# Redesigning a minibinder for an anti-sigma factor

Our target is an anti-sigma factor from unclassified Gammaproteobacteria.

Target sequence: MADKRKKIKERRGQTSKLIDHMLVERHQLLALLLQTSSIKAEKPSDTDLDLLNEFCQVLVDYIAAGHFGLYERIVKKKERRKSVAGTAVQVYPEIDETTQIALSFNEKYDPDNAATDLSQLHEDLSGLGVALTTRIEMEDQLIQQLFDASASVRA

Starting binder: RRRGRRSRRRRRRLRRRILKMMLEIAQYFYEDALEGFKSGDASSEEVEQALALLQSAMEAYAKAQ

Folding the sequences together gives this model.
């Protein structure tokens, strides 16, 4: 089912390419999340700090890819399908909230902001993990609408 | 080494771009909700939700300046 729907959506050209890019970054982000969760916050090594920095970079890249891949058409009034626009309105409050959580994490653990204080890192990673799970569910609902070949009369 | 510094600058620029896009999306949804409310196609609750998201996006963008 999912593979068939993805194949159909890939015939939509540029939007499909942007979503594929976002999904690649999502995979990378989740792998880095697991690695970052193993950092020993009390005595982080230089390698641990490099890992956290890489995680923060991929995090913001993923958030940006989602916004440009999922919402650019709507903001630029290029999306004509009412089911897609309706779903976008429905999921946006949680997309917005999880974006705020991700950007706050990114700012807090920015090396320029004394990032060596990691006392709250694991608590913050746990909250971010919950936020990312919610965001993925919302993104997938919107992606399904974007790729549903039979949803509406080709609106 | 230089890559780390350039990566941090790129990240900060990208965060500002994300916040600007969020503001544009919130403005779009608020205007759409207002038009729907005036035509009877949207509820006052939908307008209130859209306004709250717009206010939050404006605050976040202002803080990133």
């Amino acid at each position: 089912m999912a593979d068939k729907r993805k194949k159909i959506k890939e015939r939509r050209g540029q939007t499909s390419k942007l979503i594929d890019h976002m999904l690649v970054e999502r995979h990378q982000l989740l792998a880095l999340l697991l690695q970052t969760s193993s950092i020993k916050a009390e005595k982080p090594s230089d390698t641990d700090l490099d890992l956290l920095n890489e995680f923060c970079q991929v995090l913001v890249d993923y958030i940006a890819a989602g916004h440009f891949g999922l919402y650019e058409r709507i903001v630029k009034k290029k999306e004509r399908r009412k089911s897609v626009a309706g779903t976008a309105v429905q999921v946006y409050p949680e997309i917005d909230e999880t974006t705020q959580i991700a950007l706050s994490f990114n700012e807090k653990y920015d090396p320029d902001n004394a990032a060596t204080d990691l006392s709250q890192l694991h608590e913050d990673l746990s909250g971010l993990g919950v936020a990312l799970t919610t965001r993925i569910e919302m993104e997938d609902q919107l992606i399904q609408q974007l790729f549903d070949a039979s949803a509406s009369v080709r609106a | 080494r230089r890559r780390g510094r350039r990566s941090r600058r790129r990240r900060r620029r990208l965060r500002r771009r994300i916040l600007k896009m969020m503001l544009e999306i919130a403005q779009y949804f608020y205007e759409d909700a207002l038009e729907g409310f005036k035509s009877g196609d949207a509820s006052s609750e939908e307008v209130e939700q859209a306004l709250a998201l717009l206010q939050s996006a404006m605050e976040a963008y202002a803080k990133a300046q």

Every structure and binding effect we discuss is predicted by computation, not measured at the bench.

## S7→A, R11→Y, R15→E and L19→V

These replacements in the binder's first helix leave us an equally good predicted binder, so the start remains our baseline. The arginines give up salt bridges to target D110, and A7 and V19 make only faint contact. But Y11 hydrogen-bonds to target N106 and E15 rests against V60 and L103, which may compensate.

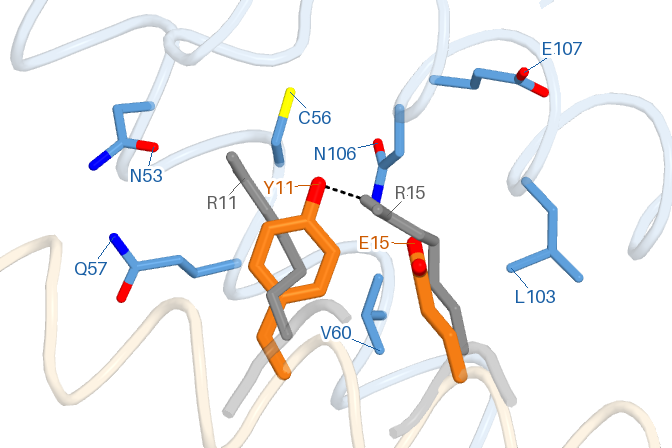
R11→Y and R15→E near target V60, L103 and N106, with old side chains gray, new ones orange and target residues blue. Each close-up shows one of several predicted models, with close polar atoms joined by dashes; the text goes by what most predictions agree on, which may be fewer bonds.

## R11→S, E24→A and F29→Q

For predicted binding, this combination is harmful. Serine hydrogen-bonds to target N106 but loses arginine's other contacts, and A24 loses a marginal one. Binder F29 lies among target Y71, A88, V89 and Y92, whereas glutamine only grazes Y92. Lost hydrophobic contact is a plausible cause, though we cannot separate the replacements.

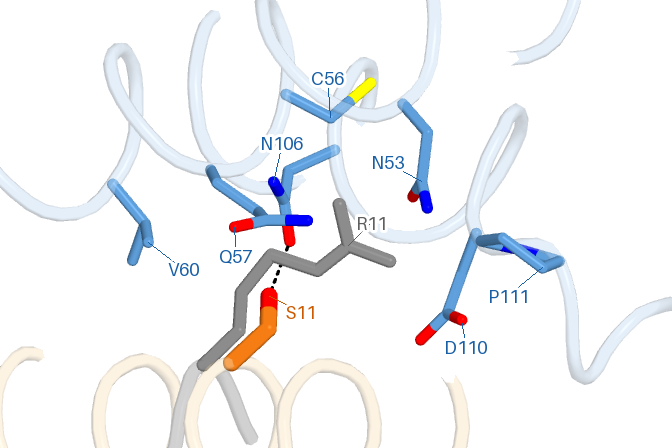
R11→S near target Q57, V60, N106 and D110.

## A60→R

Benchmarked against the baseline, this mutant ranks higher for predicted binding, and we carry it forward. Alanine, on the binder's second helix, hardly reaches target Q100. Arginine lies along Q100, hydrogen-bonds to it and forms a salt bridge with target D96. Its reach and charge apparently outweigh the contacts that binder R12 and R15 lose.

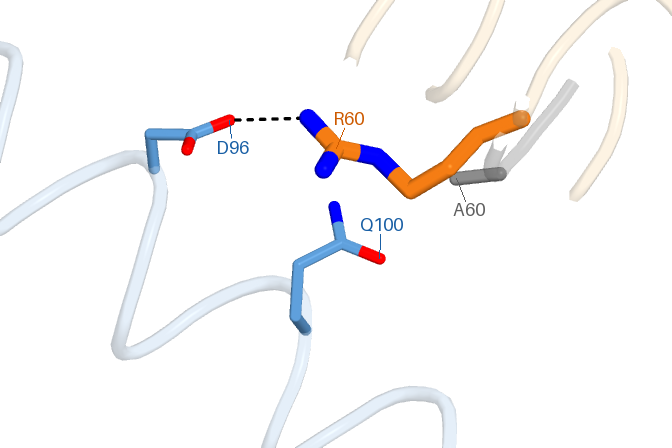
A60→R with target D96 and Q100.

## R11→Q

This replacement leaves predicted affinity about the same, and the baseline stands. Arginine hydrogen-bonds to target N53 and Q57, while glutamine leans on Q57 and bonds to N106 instead. A positive charge seems dispensable here.

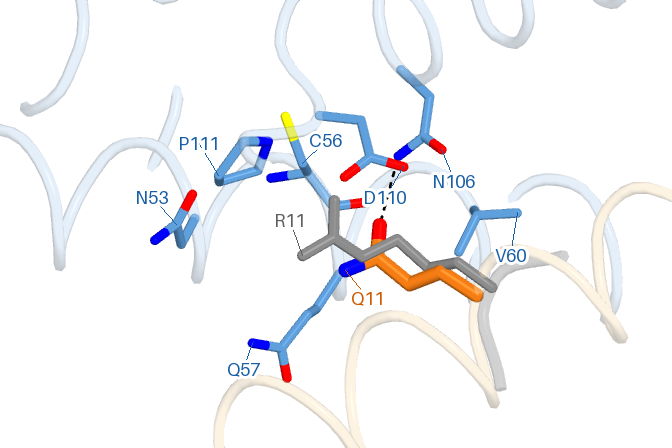
R11→Q near target N53, Q57 and N106.

## F29→L

For modelled binding, leucine is inconsequential, so we keep phenylalanine. The smaller side chain loses target Y71 and A88 but holds V89 and Y92, suggesting that this patch accepts a hydrophobic group without a ring.

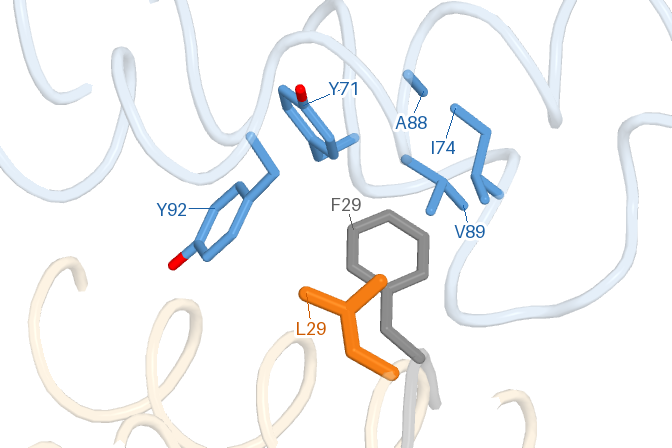
F29→L near target Y71, A88, V89 and Y92.

## M22→F, E35→R, D41→N and R60→A

Compared with the baseline, this mutant ranks far lower for predicted binding. No reliable complex emerges, so we have no new contacts to read. We know it removes the helpful R60, and a rigid ring may fit poorly where flexible M22 meets target H67, D96 and T99. Binder E35 and D41 had no lasting target contact.

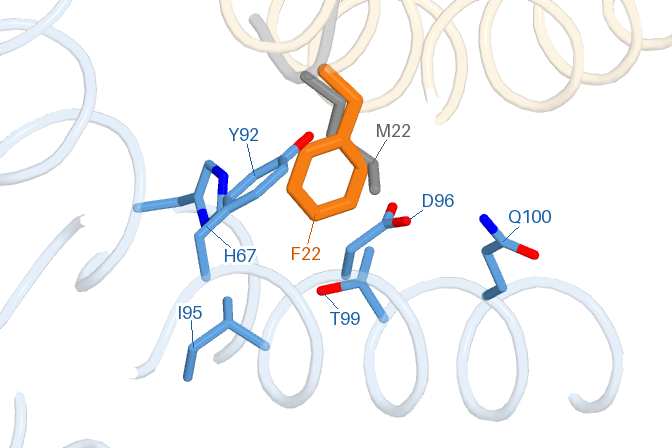
M22→F near target H67, D96 and T99.

## S7→P, R11→K, R15→H and F29→L

Together these leave a much weaker predicted binder. K11 pairs with target D110 and H15 hydrogen-bonds to N106, but position 7 loses its bond to target Q57, and binder R8 and R60 also lose polar contacts. Since L29 is tolerated alone, we might suspect proline of disturbing the helix, though nothing isolates it.

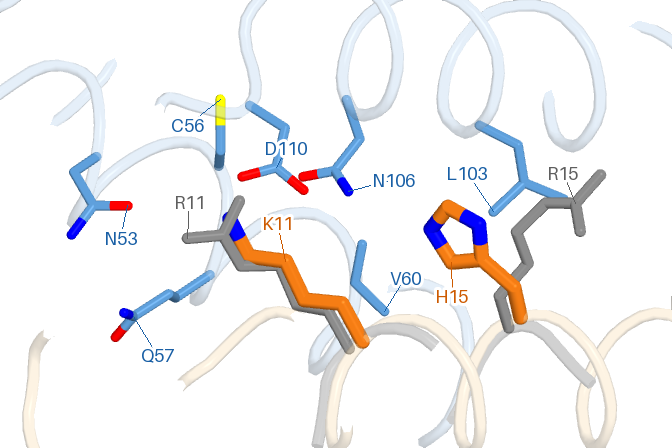
R11→K and R15→H near target V60, L103, N106 and D110.

## E24→A, Y28→L and R60→T

For computed binding, this set is very harmful. Threonine cannot replace arginine's salt bridge to target D96 or its hydrogen bond to Q100, which probably explains part of the drop. Position 28 also trades target I74 and K77 for V75, and A24 sits clear of the target.

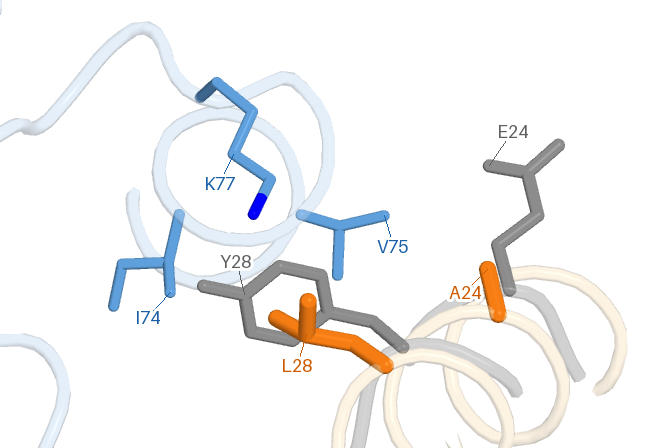
Y28→L and E24→A near target I74, V75 and K77.

## R8→H, E24→R and F29→N

Set against the baseline, this mutant ranks lower for predicted binding. H8 swaps a salt bridge with target D112 for hydrogen bonds to D110 and D112, and R24 finds no partner. N29 merely brushes target V75, V89 and Y92. As with glutamine, a polar amide seems a poor match for that hydrophobic patch.

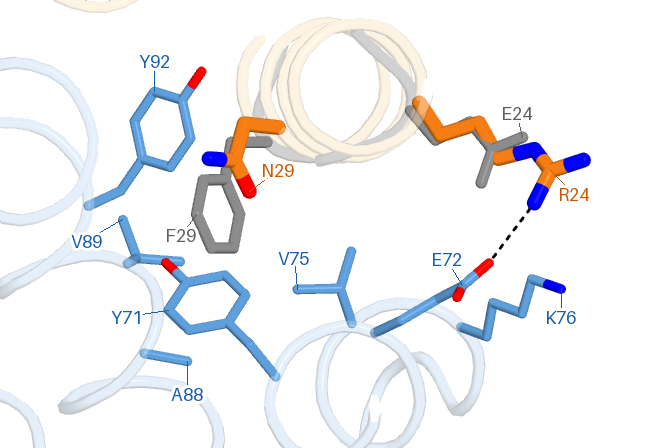
F29→N and E24→R near target V75, K76, V89 and Y92.

## R10→Q, L19→D and E24→K

These replacements leave a far weaker predicted binder, which also shifts on the target. Q10 loses the salt bridge to target D61, although binder R6 picks one up. D19 abandons target L103, as we might expect of a charge facing a greasy side chain. K24, like the glutamate, only skims target V75.

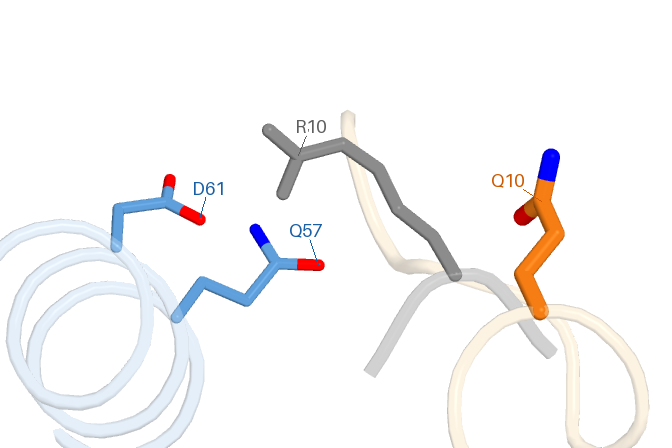
R10→Q with target Q57 and D61.

## R8→E, L19→F and F29→G

For predicted binding, this trio is severely damaging, and the model cannot place the binder with any certainty. We can only reason from the old contacts. E8 could repel target D112, F19 might crowd target L103, and glycine removes a hydrophobic side chain while tending to loosen helices.

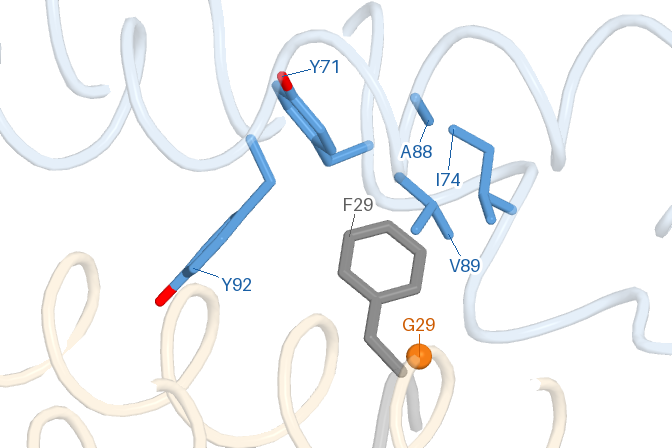
F29→G near target Y71, A88, V89 and Y92.

## R8→H

Next to the baseline, this mutant ranks about equally for predicted binding, and we keep arginine. Histidine still touches target D112 without the salt bridge, so that bridge seems expendable. This also points away from H8 as the cause of the earlier decline with R24 and N29.

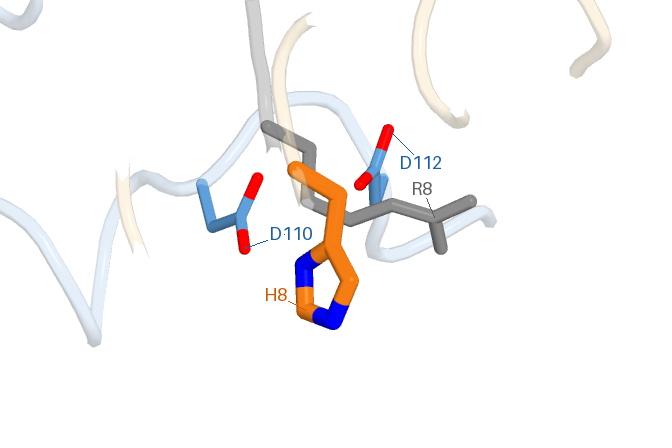
R8→H with target D110 and D112.

## R17→K, F29→Y and A50→K

These leave a stronger predicted binder, which becomes our baseline. K17 keeps arginine's contact with target F68, Y29 keeps a ring against Y71, V89 and Y92, and K50 just reaches V89. Elsewhere, binder E24 gains a salt bridge to target K76 and I18 meets H67, while Y28 loses I74 and K77. The helix may be settling differently, but we cannot yet credit one replacement.

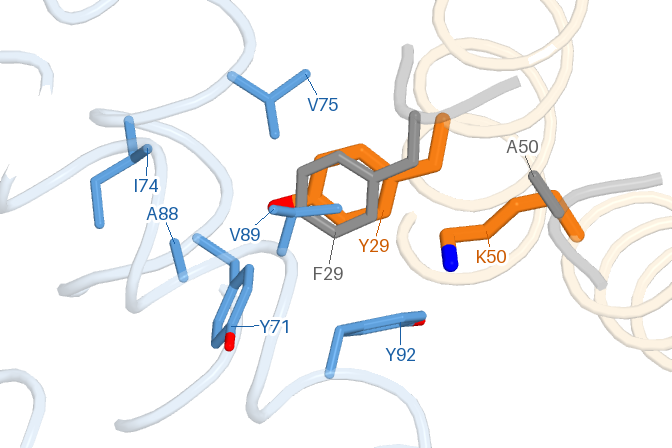
F29→Y and A50→K near target Y71, V89 and Y92.

## R10→M, R12→E and K17→P

For modelled binding, this combination is detrimental. M10 forfeits the salt bridge to target D61, and E12 puts negative charge beside target D110 and D112. P17 still touches target F68 but may strain the helix. Any of these could contribute.

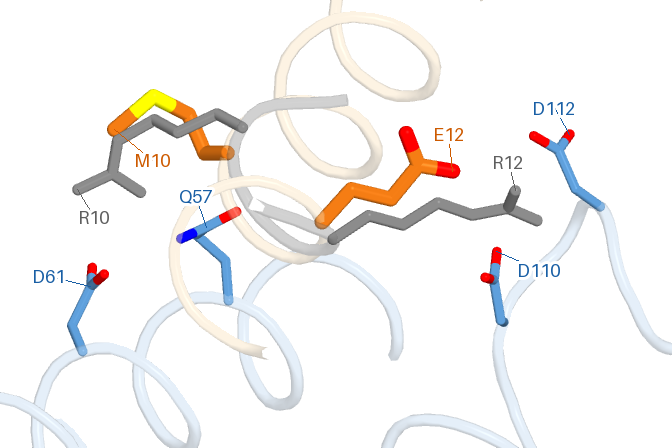
R12→E and R10→M near target D61, D110 and D112.

## A26→N

Judged against the baseline, this mutant ranks about the same for predicted binding, so alanine stays. Asparagine adds a hydrogen bond to target D96 where alanine had no contact, but binder L53 loses D96 and I18 loses H67. An extra hydrogen bond need not bring a net gain.

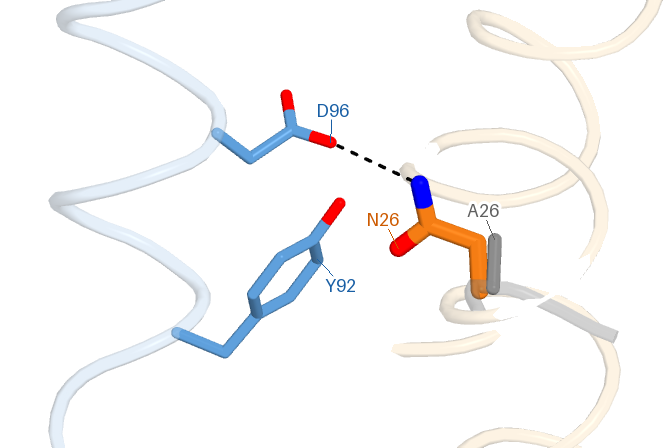
A26→N with target Y92 and D96.

## R11→Q, K17→R, L23→R and L51→R

This set leaves a stronger predicted binder, and we adopt it. Q11 exchanges bonds to target N53 and D110 for one to N106, which binder R15 now also touches. R17 keeps target F68. Positions 23 and 51 make no steady contact before or after, and Q11 alone was neutral earlier, so the contacts do not really explain the gain.

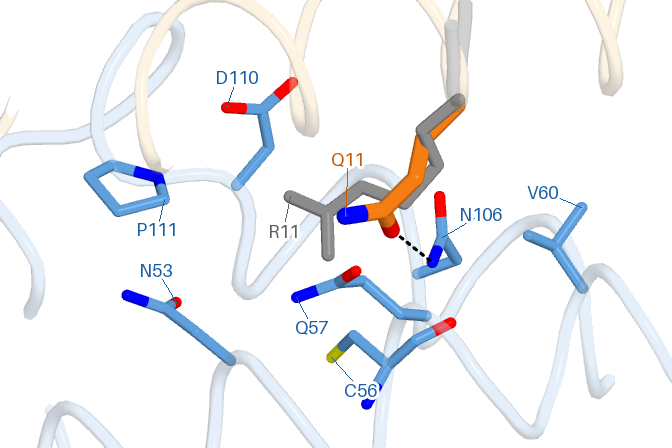
R11→Q near target N53, Q57, V60, N106 and D110.

## Y29→F

For predicted binding, removing the hydroxyl is harmful, and tyrosine stays. Phenylalanine keeps target Y71, V89 and Y92 and even adds A88, yet the salt bridge from binder E24 to target K76 disappears, as does I18's contact with H67. Tyrosine therefore matters in this background, perhaps by influencing how the helix sits.

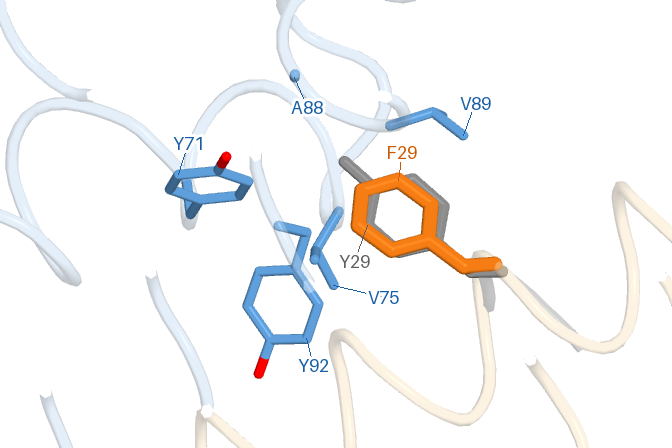
Y29→F near target Y71, A88, V89 and Y92.

## What this target wants from a binder

Our best design carries R11→Q, L23→R, F29→Y, A50→K, L51→R and A60→R, with position 17 back at arginine. It is predicted to bind far better than the start, through a confidently modelled interface.

Final binder: RRRGRRSRRRQRRLRRRILKMMREIAQYYYEDALEGFKSGDASSEEVEQKRALLQSAMERYAKAQ

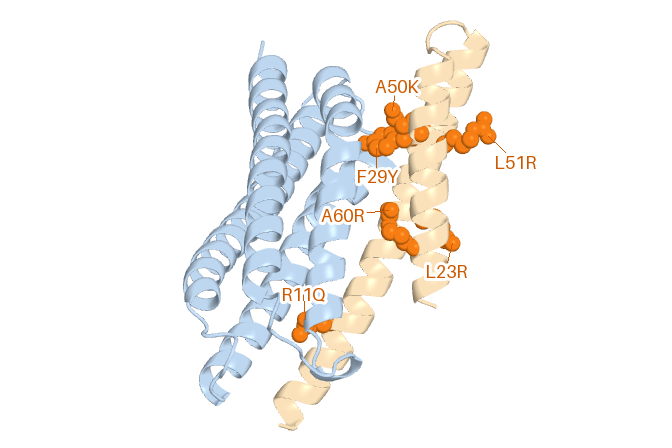
The final complex, with the target pale blue, the binder pale orange and side chains that differ from the start as orange spheres.

The predictions favor a first helix with a hydrophobic face. Binder L14, I18, L19, M21, M22 and I25 cover a target surface that includes V60, A64, H67, F68, Y71 and L103, though most were never varied. Position 29 appears to need a sizeable hydrophobic side chain against target V89 and Y92. Tyrosine does best, and leucine can stand in for phenylalanine.

Around that face, the predictions favor complementary charges. The clearest case is binder R60, reaching target D96 and Q100. Binder R10 pairs with target D61, R8, R12 and R15 with the acidic D110 and D112, and E24 with K76. There is some latitude, since position 8 accepts histidine and position 11 glutamine.

The predictions lean against shortening R60, putting glycine or a polar amide at 29, placing acids at 8, 12 or 19, and introducing proline into the first helix. Those warnings come largely from mutants with several replacements, so they are less certain than the preferences for R60 and Y29.